# Side-chain changes in a minibinder designed against VirG

A valine sits among arginines on one helix of the regulatory protein VirG from Hyphomicrobiales, a small hydrophobic side chain in charged surroundings. This protein is the target of a 68-residue helical minibinder.

Target sequence: MALEAAGEEIIGFEDWKLNLSRRQLLDPEGVEVELTTGEFDMLTTFARHAGRVLTRDVLMELTRGRNLEAFDRTIDAQIVRLRRKIETDPKKPQFIKAVRGVGYVFTAKLD

Starting binder sequence: SKALELVLRARNMSEDEIFEAMENFSPDDIRELRKLAEEFYEASGNKDKKLDLLLLIIRTFMEFNGIQ

Predicted starting complex, target first:
């Protein structure tokens, strides 16, 4: 039984490249967009669950164990910061959309 | 009002702190907050980056909570 060699894992969406191996995000022009650890982890979580509504509780559980100060950060604040970096118009978001009273969903088209 | 206090303090607060402060606001308080933030932003000539961010935070909060 052969073990598969680890390769570079990249999730593409709408011409963005989310490189999980390097923890890098490239925009459609190939320019790196800096993300904090929390922003990167949240975007990764969304991209891995594209099209699925994630509740605030689920988002908190998926990101909480990576930041000892997580209870001082709200999911909504992370959404605002992430939207500012990846949405063309954060006031009319097209990638990360709210589902009223439930959570958030990543609606960007995966490549 | 607590809406006015938040607008005045917001430039010294993180986004996390602003969202946490809004958790205790009624829908009417949030509407007052939006109105005041809009008035301050307009008074700045629609150029104050901190107020623009505050307005985005308020919009996100209202969107999620179904506040009109």
């Amino acid at each position: 039984m052969a073990l598969e060699a680890a390769g570079e894992e990249i999730i593409g969406f709408e011409d963005w490249k989310l490189n999980l191996s390097r923890r890098q995000l490239l925009d459609p022009e190939g320019v790196e967009v800096e993300l904090t650890t929390g922003e990167f982890d949240m975007l990764t979580t969304f991209a891995r669950h594209a099209g699925r509504v994630l509740t605030r509780d689920v988002l908190m559980e998926l990101t909480r164990g990576r930041n000892l100060e997580a209870f001082d950060r709200t999911i909504d604040a992370q959404i605002v910061r992430l939207r500012r970096k990846i949405e063309t118009d954060p006031k009319k978001p097209q990638f990360i959309k709210a589902v009223r009273g439930v959570g958030y969903v990543f609606t960007a088209k995966l490549d | 009002s607590k809406a006015l206090e938040l607008v005045l303090r917001a430039r010294n607060m993180s986004e996390d702190e602003i969202f946490e402060a809004m958790e205790n606001f009624s829908p009417d308080d949030i509407r007052e907050l939006r109105k005041l933030a809009e008035e301050f932003y307009e008074a700045s000539g629609n150029k104050d980056k901190k107020l623009d961010l505050l307005l985005l935070i308020i919009r996100t909060f209202m969107e999620f909570n179904g506040i009109q």

All structures and effects on binding described here are computed predictions, not laboratory measurements. Each mutant is made from, and compared with, the best design so far, called the template. Mutations are always in the binder.

## The binder's fourth helix

The L to D mutant at position 53 is predicted to bind tighter than the starting design. The starting design has no reliable placement on the target, whereas in the mutant D53 forms a salt bridge with target R84. A carboxylate can pair with arginine as leucine cannot, which plausibly helps to settle the binder in place. This mutant becomes the template.

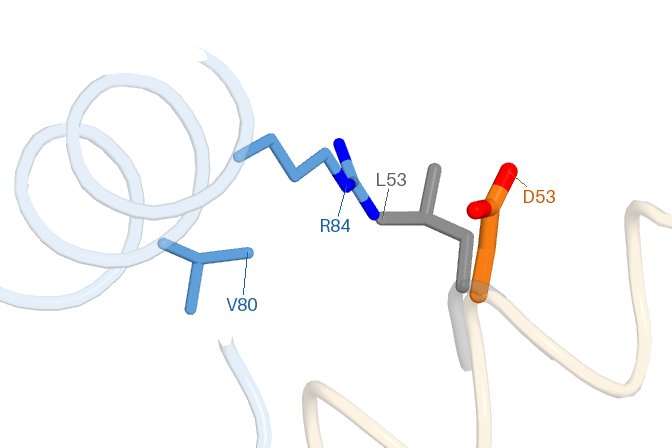
L to D at position 53 beside target V80 and R84, with the old side chain in gray, the new one in orange and target residues in blue. These views use one predicted model apiece and draw its polar contacts as dashes; a bond that most other predictions lack is treated as absent in the text.

E to W at position 63 yields a binder that is expected to grip the target far less firmly than the template. In the template, E63 forms a salt bridge with target R83, rests against target A98 and hydrogen-bonds to its backbone. With tryptophan, the binder's placement becomes uncertain. Loss of the charge and the bulk of the indole ring may both contribute.

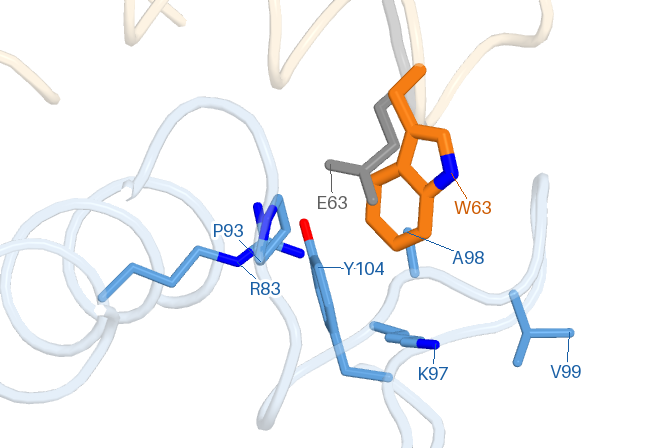
E to W at position 63, laid onto the template's pose, with target R83, A98, V99 and Y104.

The modelled interaction of the E to Q mutant at position 63 loses strength against the template. Glutamine keeps roughly the shape of glutamate and can still form hydrogen bonds, yet no dependable arrangement of the complex emerges. This suggests that the negative charge facing target R83 matters in its own right.

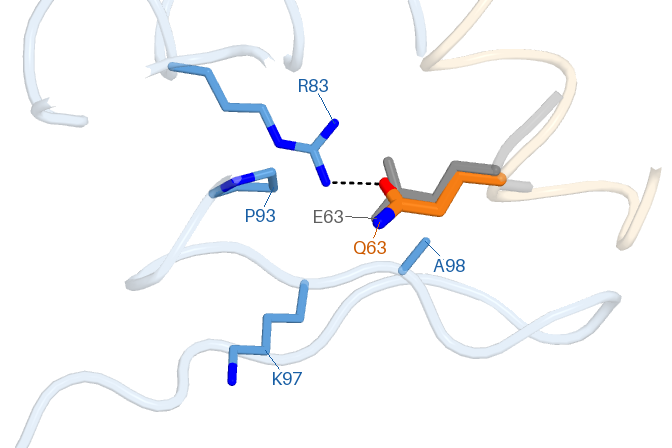
E to Q at position 63, with target R83, P93, K97 and A98.

For E to Y at position 63 versus the template, the prediction is much weaker binding. The binder again lacks a well-defined position, so no contacts can be assigned to the tyrosine. Like tryptophan, it puts a large neutral ring where a carboxylate meets target R83 and A98, and its hydroxyl appears to be no substitute.

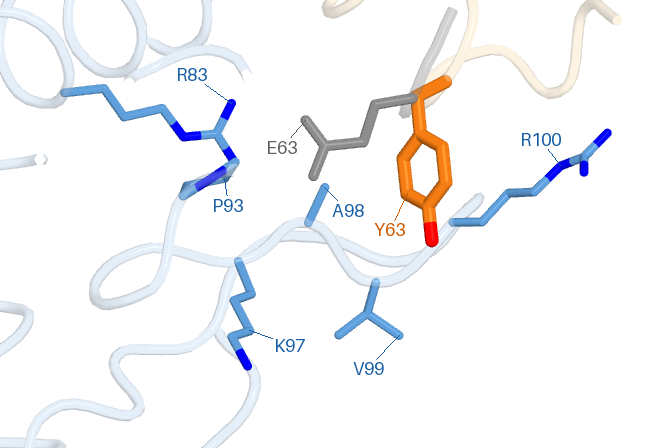
E to Y at position 63, with target R83, P93 and K97 through R100.

E to A at position 63 gives a binder predicted to hold the target less firmly than the template. A methyl group can make neither the salt bridge to target R83 nor the hydrogen bond to target A98, and the binding mode is unresolved. Alanine and glutamine cost less than the aromatic residues, consistent with a penalty for losing the charge and a further one for bulk. The template keeps E63.

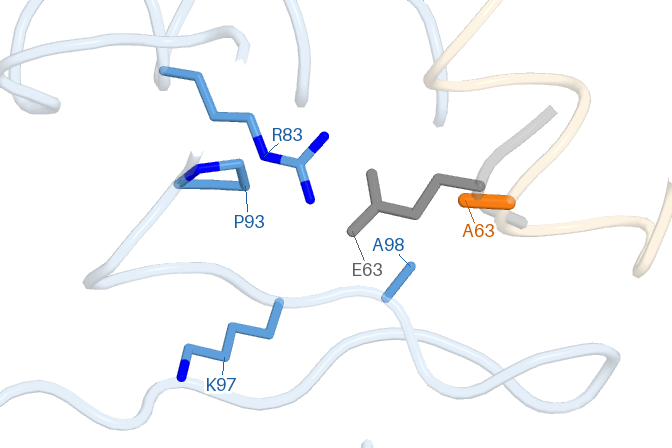
E to A at position 63, with target R83, P93, K97 and A98.

The computed interaction of the R to M mutant at position 59 gains a great deal of strength over the template. Both side chains lie against target K91, so the contact partner is unchanged. The likely difference is electrostatic: arginine brings a positive charge next to the lysine, while methionine offers a neutral, flexible surface to its aliphatic stem. M59 joins D53 in the template.

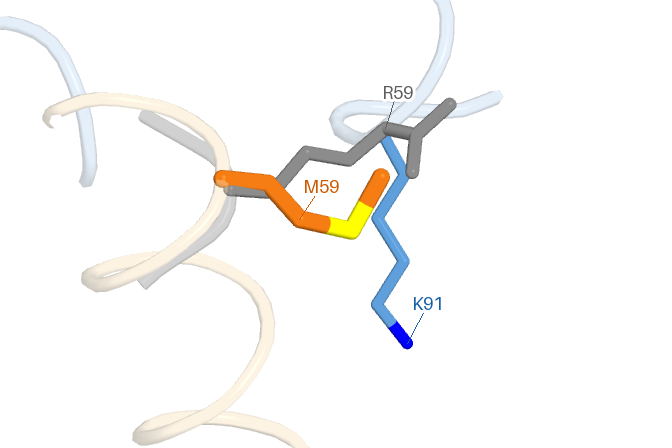
R to M at position 59, with target K91.

## The binder's second and third helices

Set against this template, the A to G mutant at position 37 is predicted to bind more weakly. Neither residue, in the third helix, makes a persistent contact with the target, so the contacts do not explain the result. Glycine generally favors helices less than alanine does, and an effect on the binder's own fold is possible. A37 stays.

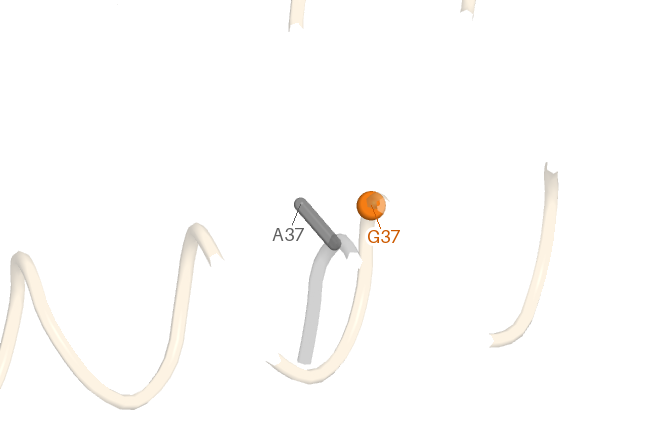
A to G at position 37, with no target residue near enough to be drawn.

E to Y at position 23 produces a binder whose expected grip is far looser than the template's. E23, in the second helix, lies along target R73 and forms a salt bridge with it. Tyrosine only grazes target R73 and R56. Although aromatic rings can stack on arginine, this one seems to give up the charge pair without gaining close packing in return.

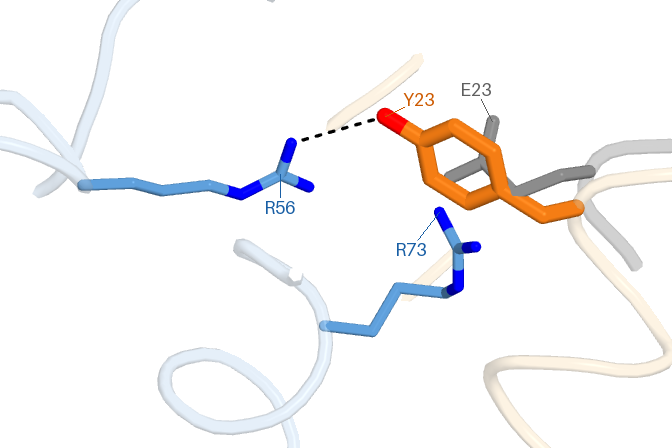
E to Y at position 23, with target R56 and R73.

## The ends of the binder's fourth helix

The modelled interaction of the F to L mutant at position 64 keeps about the strength of the template. F64 nestles against target R56, G101, V102, G103 and Y104, and its backbone hydrogen-bonds to that of G101. Leucine retains this bond and the packing with target G103 and Y104, trading the rest for target A98. Elsewhere, binder D16 comes to rest on target R73 and T74. The gains may offset the losses, but with no clear advantage the template keeps F64.

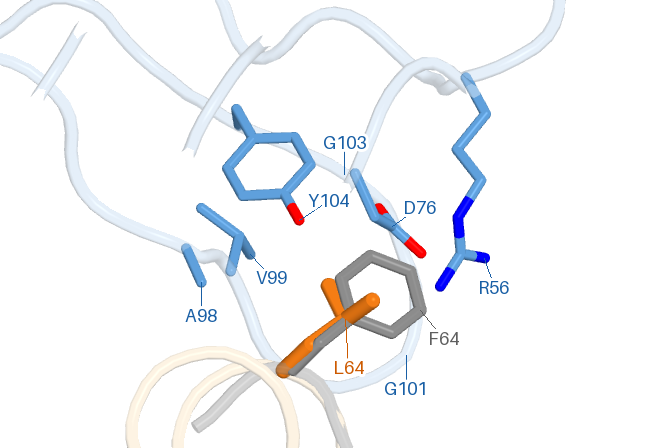
F to L at position 64, with target R56, A98, G101, G103 and Y104.

E to Q at position 63, now made in the template carrying M59, is predicted to bind far more weakly than that template. This time the contacts can be read. Glutamine loses the salt bridge with target R83 and the hold on target A98, and hydrogen-bonds to the backbone of target K91 instead. A neutral hydrogen bond apparently cannot replace the charged anchor.

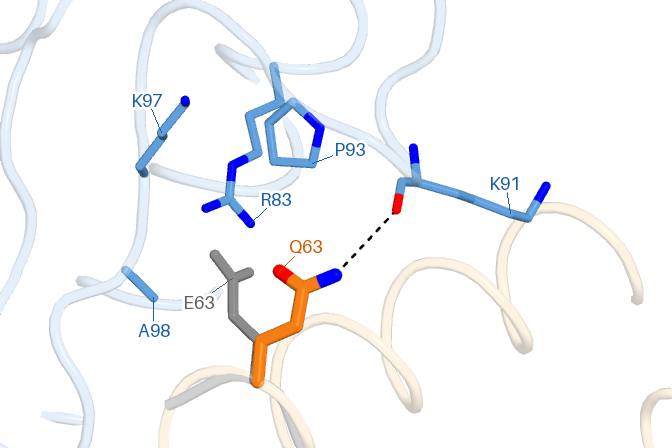
E to Q at position 63, with target R83, K91, P93, K97 and A98.

D to E at position 52 yields a binder expected to grip about as firmly as the template. D52 forms a salt bridge with target K91, whereas the longer glutamate only brushes that lysine, and binder L56 loses its contact with target V80. These losses carry no evident cost, perhaps because a negative charge near this basic surface matters more than its exact geometry. D52 is retained.

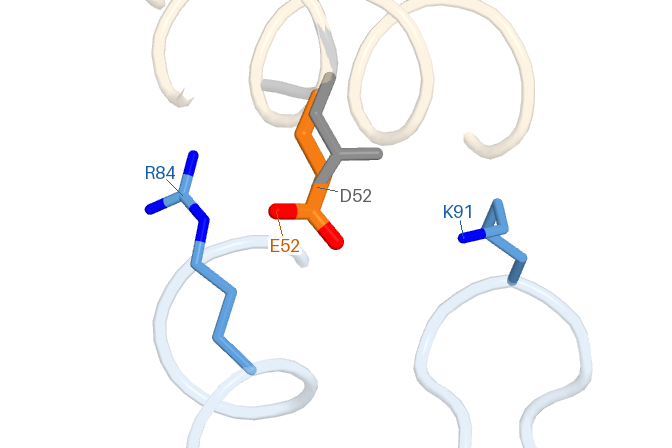
D to E at position 52, with target R84 and K91.

## Positions facing target R73 and R100

The predicted interaction of the E to I mutant at position 23 loses much strength against the template. The salt bridge and packing with target R73 disappear, and isoleucine finds no lasting partner on the target. An aromatic and an aliphatic replacement both fare poorly here, which points to the charge pair as the main contribution of E23.

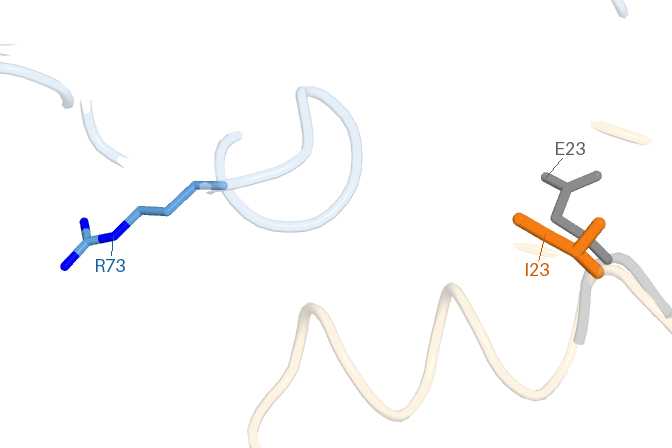
E to I at position 23, with target R73.

For G to I at position 66 versus the template, computed binding is much weaker. G66, in the loop after the fourth helix, makes only glancing contact with target R100. Isoleucine presses against target R100 and G101, and binder D16 gains a salt bridge with target R81. These added contacts do not account for the decline. The loop may need a backbone conformation that is easy for glycine and strained for a beta-branched residue.

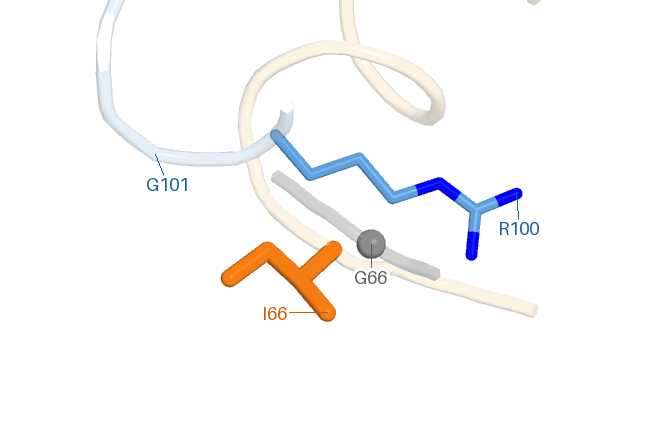
G to I at position 66, with target R100 and G101.

## The binder's hydrophobic face

F to V at position 64 gives a binder predicted to grip far less firmly than the template. Valine preserves the backbone hydrogen bond with target G101 and still meets target Y104, but the packing against target R56 and G101 through G103 is gone. It is probably too short to cover the surface that phenylalanine or leucine reaches, and its beta branch is less suited to a helix.

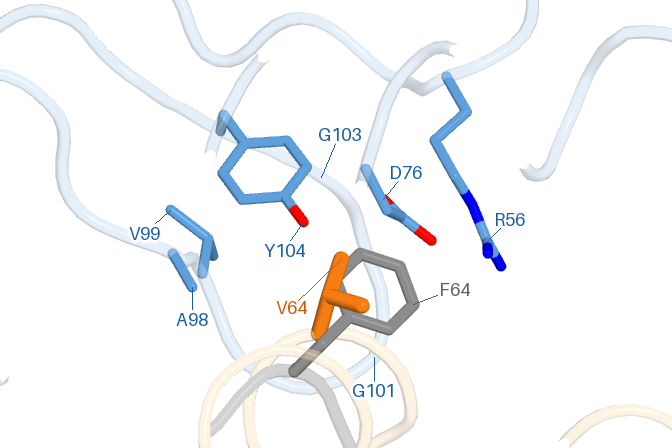
F to V at position 64, with target R56, A98, G101, G103 and Y104.

The modelled interaction of the L to Y mutant at position 56 falls far below the template's in strength. Binder L56 fits among target V80, R84, P90 and K91, where valine, proline and the stems of the basic residues offer nonpolar surface. With tyrosine, the binder can no longer be placed with confidence. The larger, rigid ring and its polar hydroxyl probably do not fit this space.

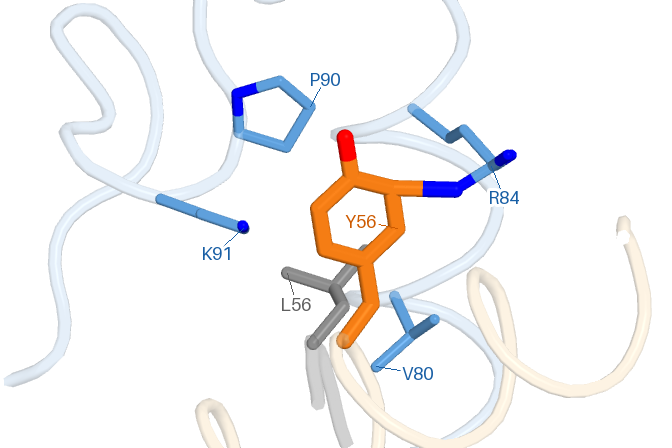
L to Y at position 56, with target V80, R84, P90 and K91.

Compared with the template, the F to M mutant at position 64 is expected to bind much more weakly. Methionine keeps the backbone bond to target G101 and the packing with target R56, G103 and Y104, but no longer packs against G101 or V102. Binder E20 gains a salt bridge with target R73. The contacts alone do not show why leucine is tolerated and methionine is not, though the more flexible chain may fill the site less snugly.

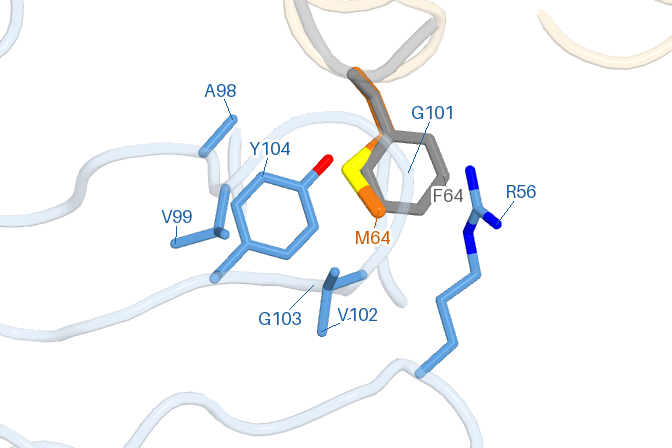
F to M at position 64, with target R56, A98 and G101 through Y104.

F to R at position 19 yields a binder with a far looser predicted grip than the template. F19, in the second helix, covers target D76, A77 and V80. Arginine still lies against D76 and A77, but it loses V80 and forms no salt bridge with the aspartate. The likely costs are reduced hydrophobic packing and a positive charge brought toward an arginine-rich helix. F19 stays.

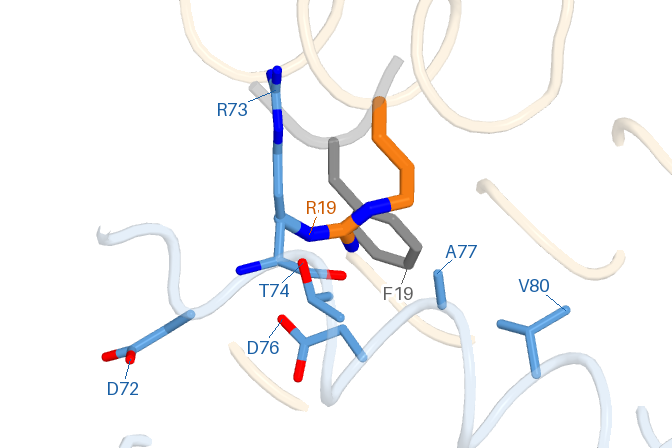
F to R at position 19, with target R73, D76, A77 and V80.

## The interface as a whole

The best design carries L to D at position 53 and R to M at position 59. It is predicted to bind far more tightly than the starting design, and its interface is modelled with confidence.

Final binder sequence: SKALELVLRARNMSEDEIFEAMENFSPDDIRELRKLAEEFYEASGNKDKKLDDLLLIIMTFMEFNGIQ

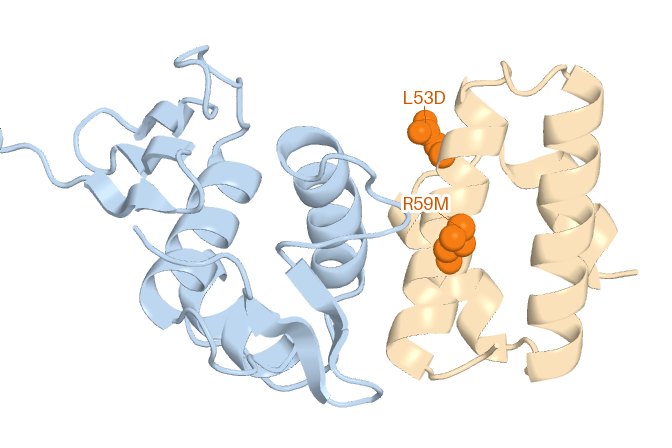
The final complex, with the target in pale blue, the binder in pale orange and the side chains that differ from the start as orange spheres.

The predictions favor acidic side chains facing the basic residues of VirG. Binder E63 pairs with target R83 and bonds to the A98 backbone, binder E23 pairs with target R73, and binder D53 with target R84. Position 52, near target K91, accepts either aspartate or glutamate. Binder E15 also pairs with target R81, although no mutant tests it.

Alongside these charges, the predictions favor well-fitted hydrophobic residues: F19 and L56 against target V80, methionine at 59 against target K91, and phenylalanine or leucine at 64 against target G103 and Y104. Binder I57 and T60 also contact target V80 but are untested.

The changes to avoid, by the same predictions, are neutral replacements at binder positions 23 and 63, arginine at 19 or 59, tyrosine at 56, and valine or methionine at 64. Positions with little or no target contact also deserve care, since alanine is favored over glycine in the helix at 37, and glycine over isoleucine in the loop at 66.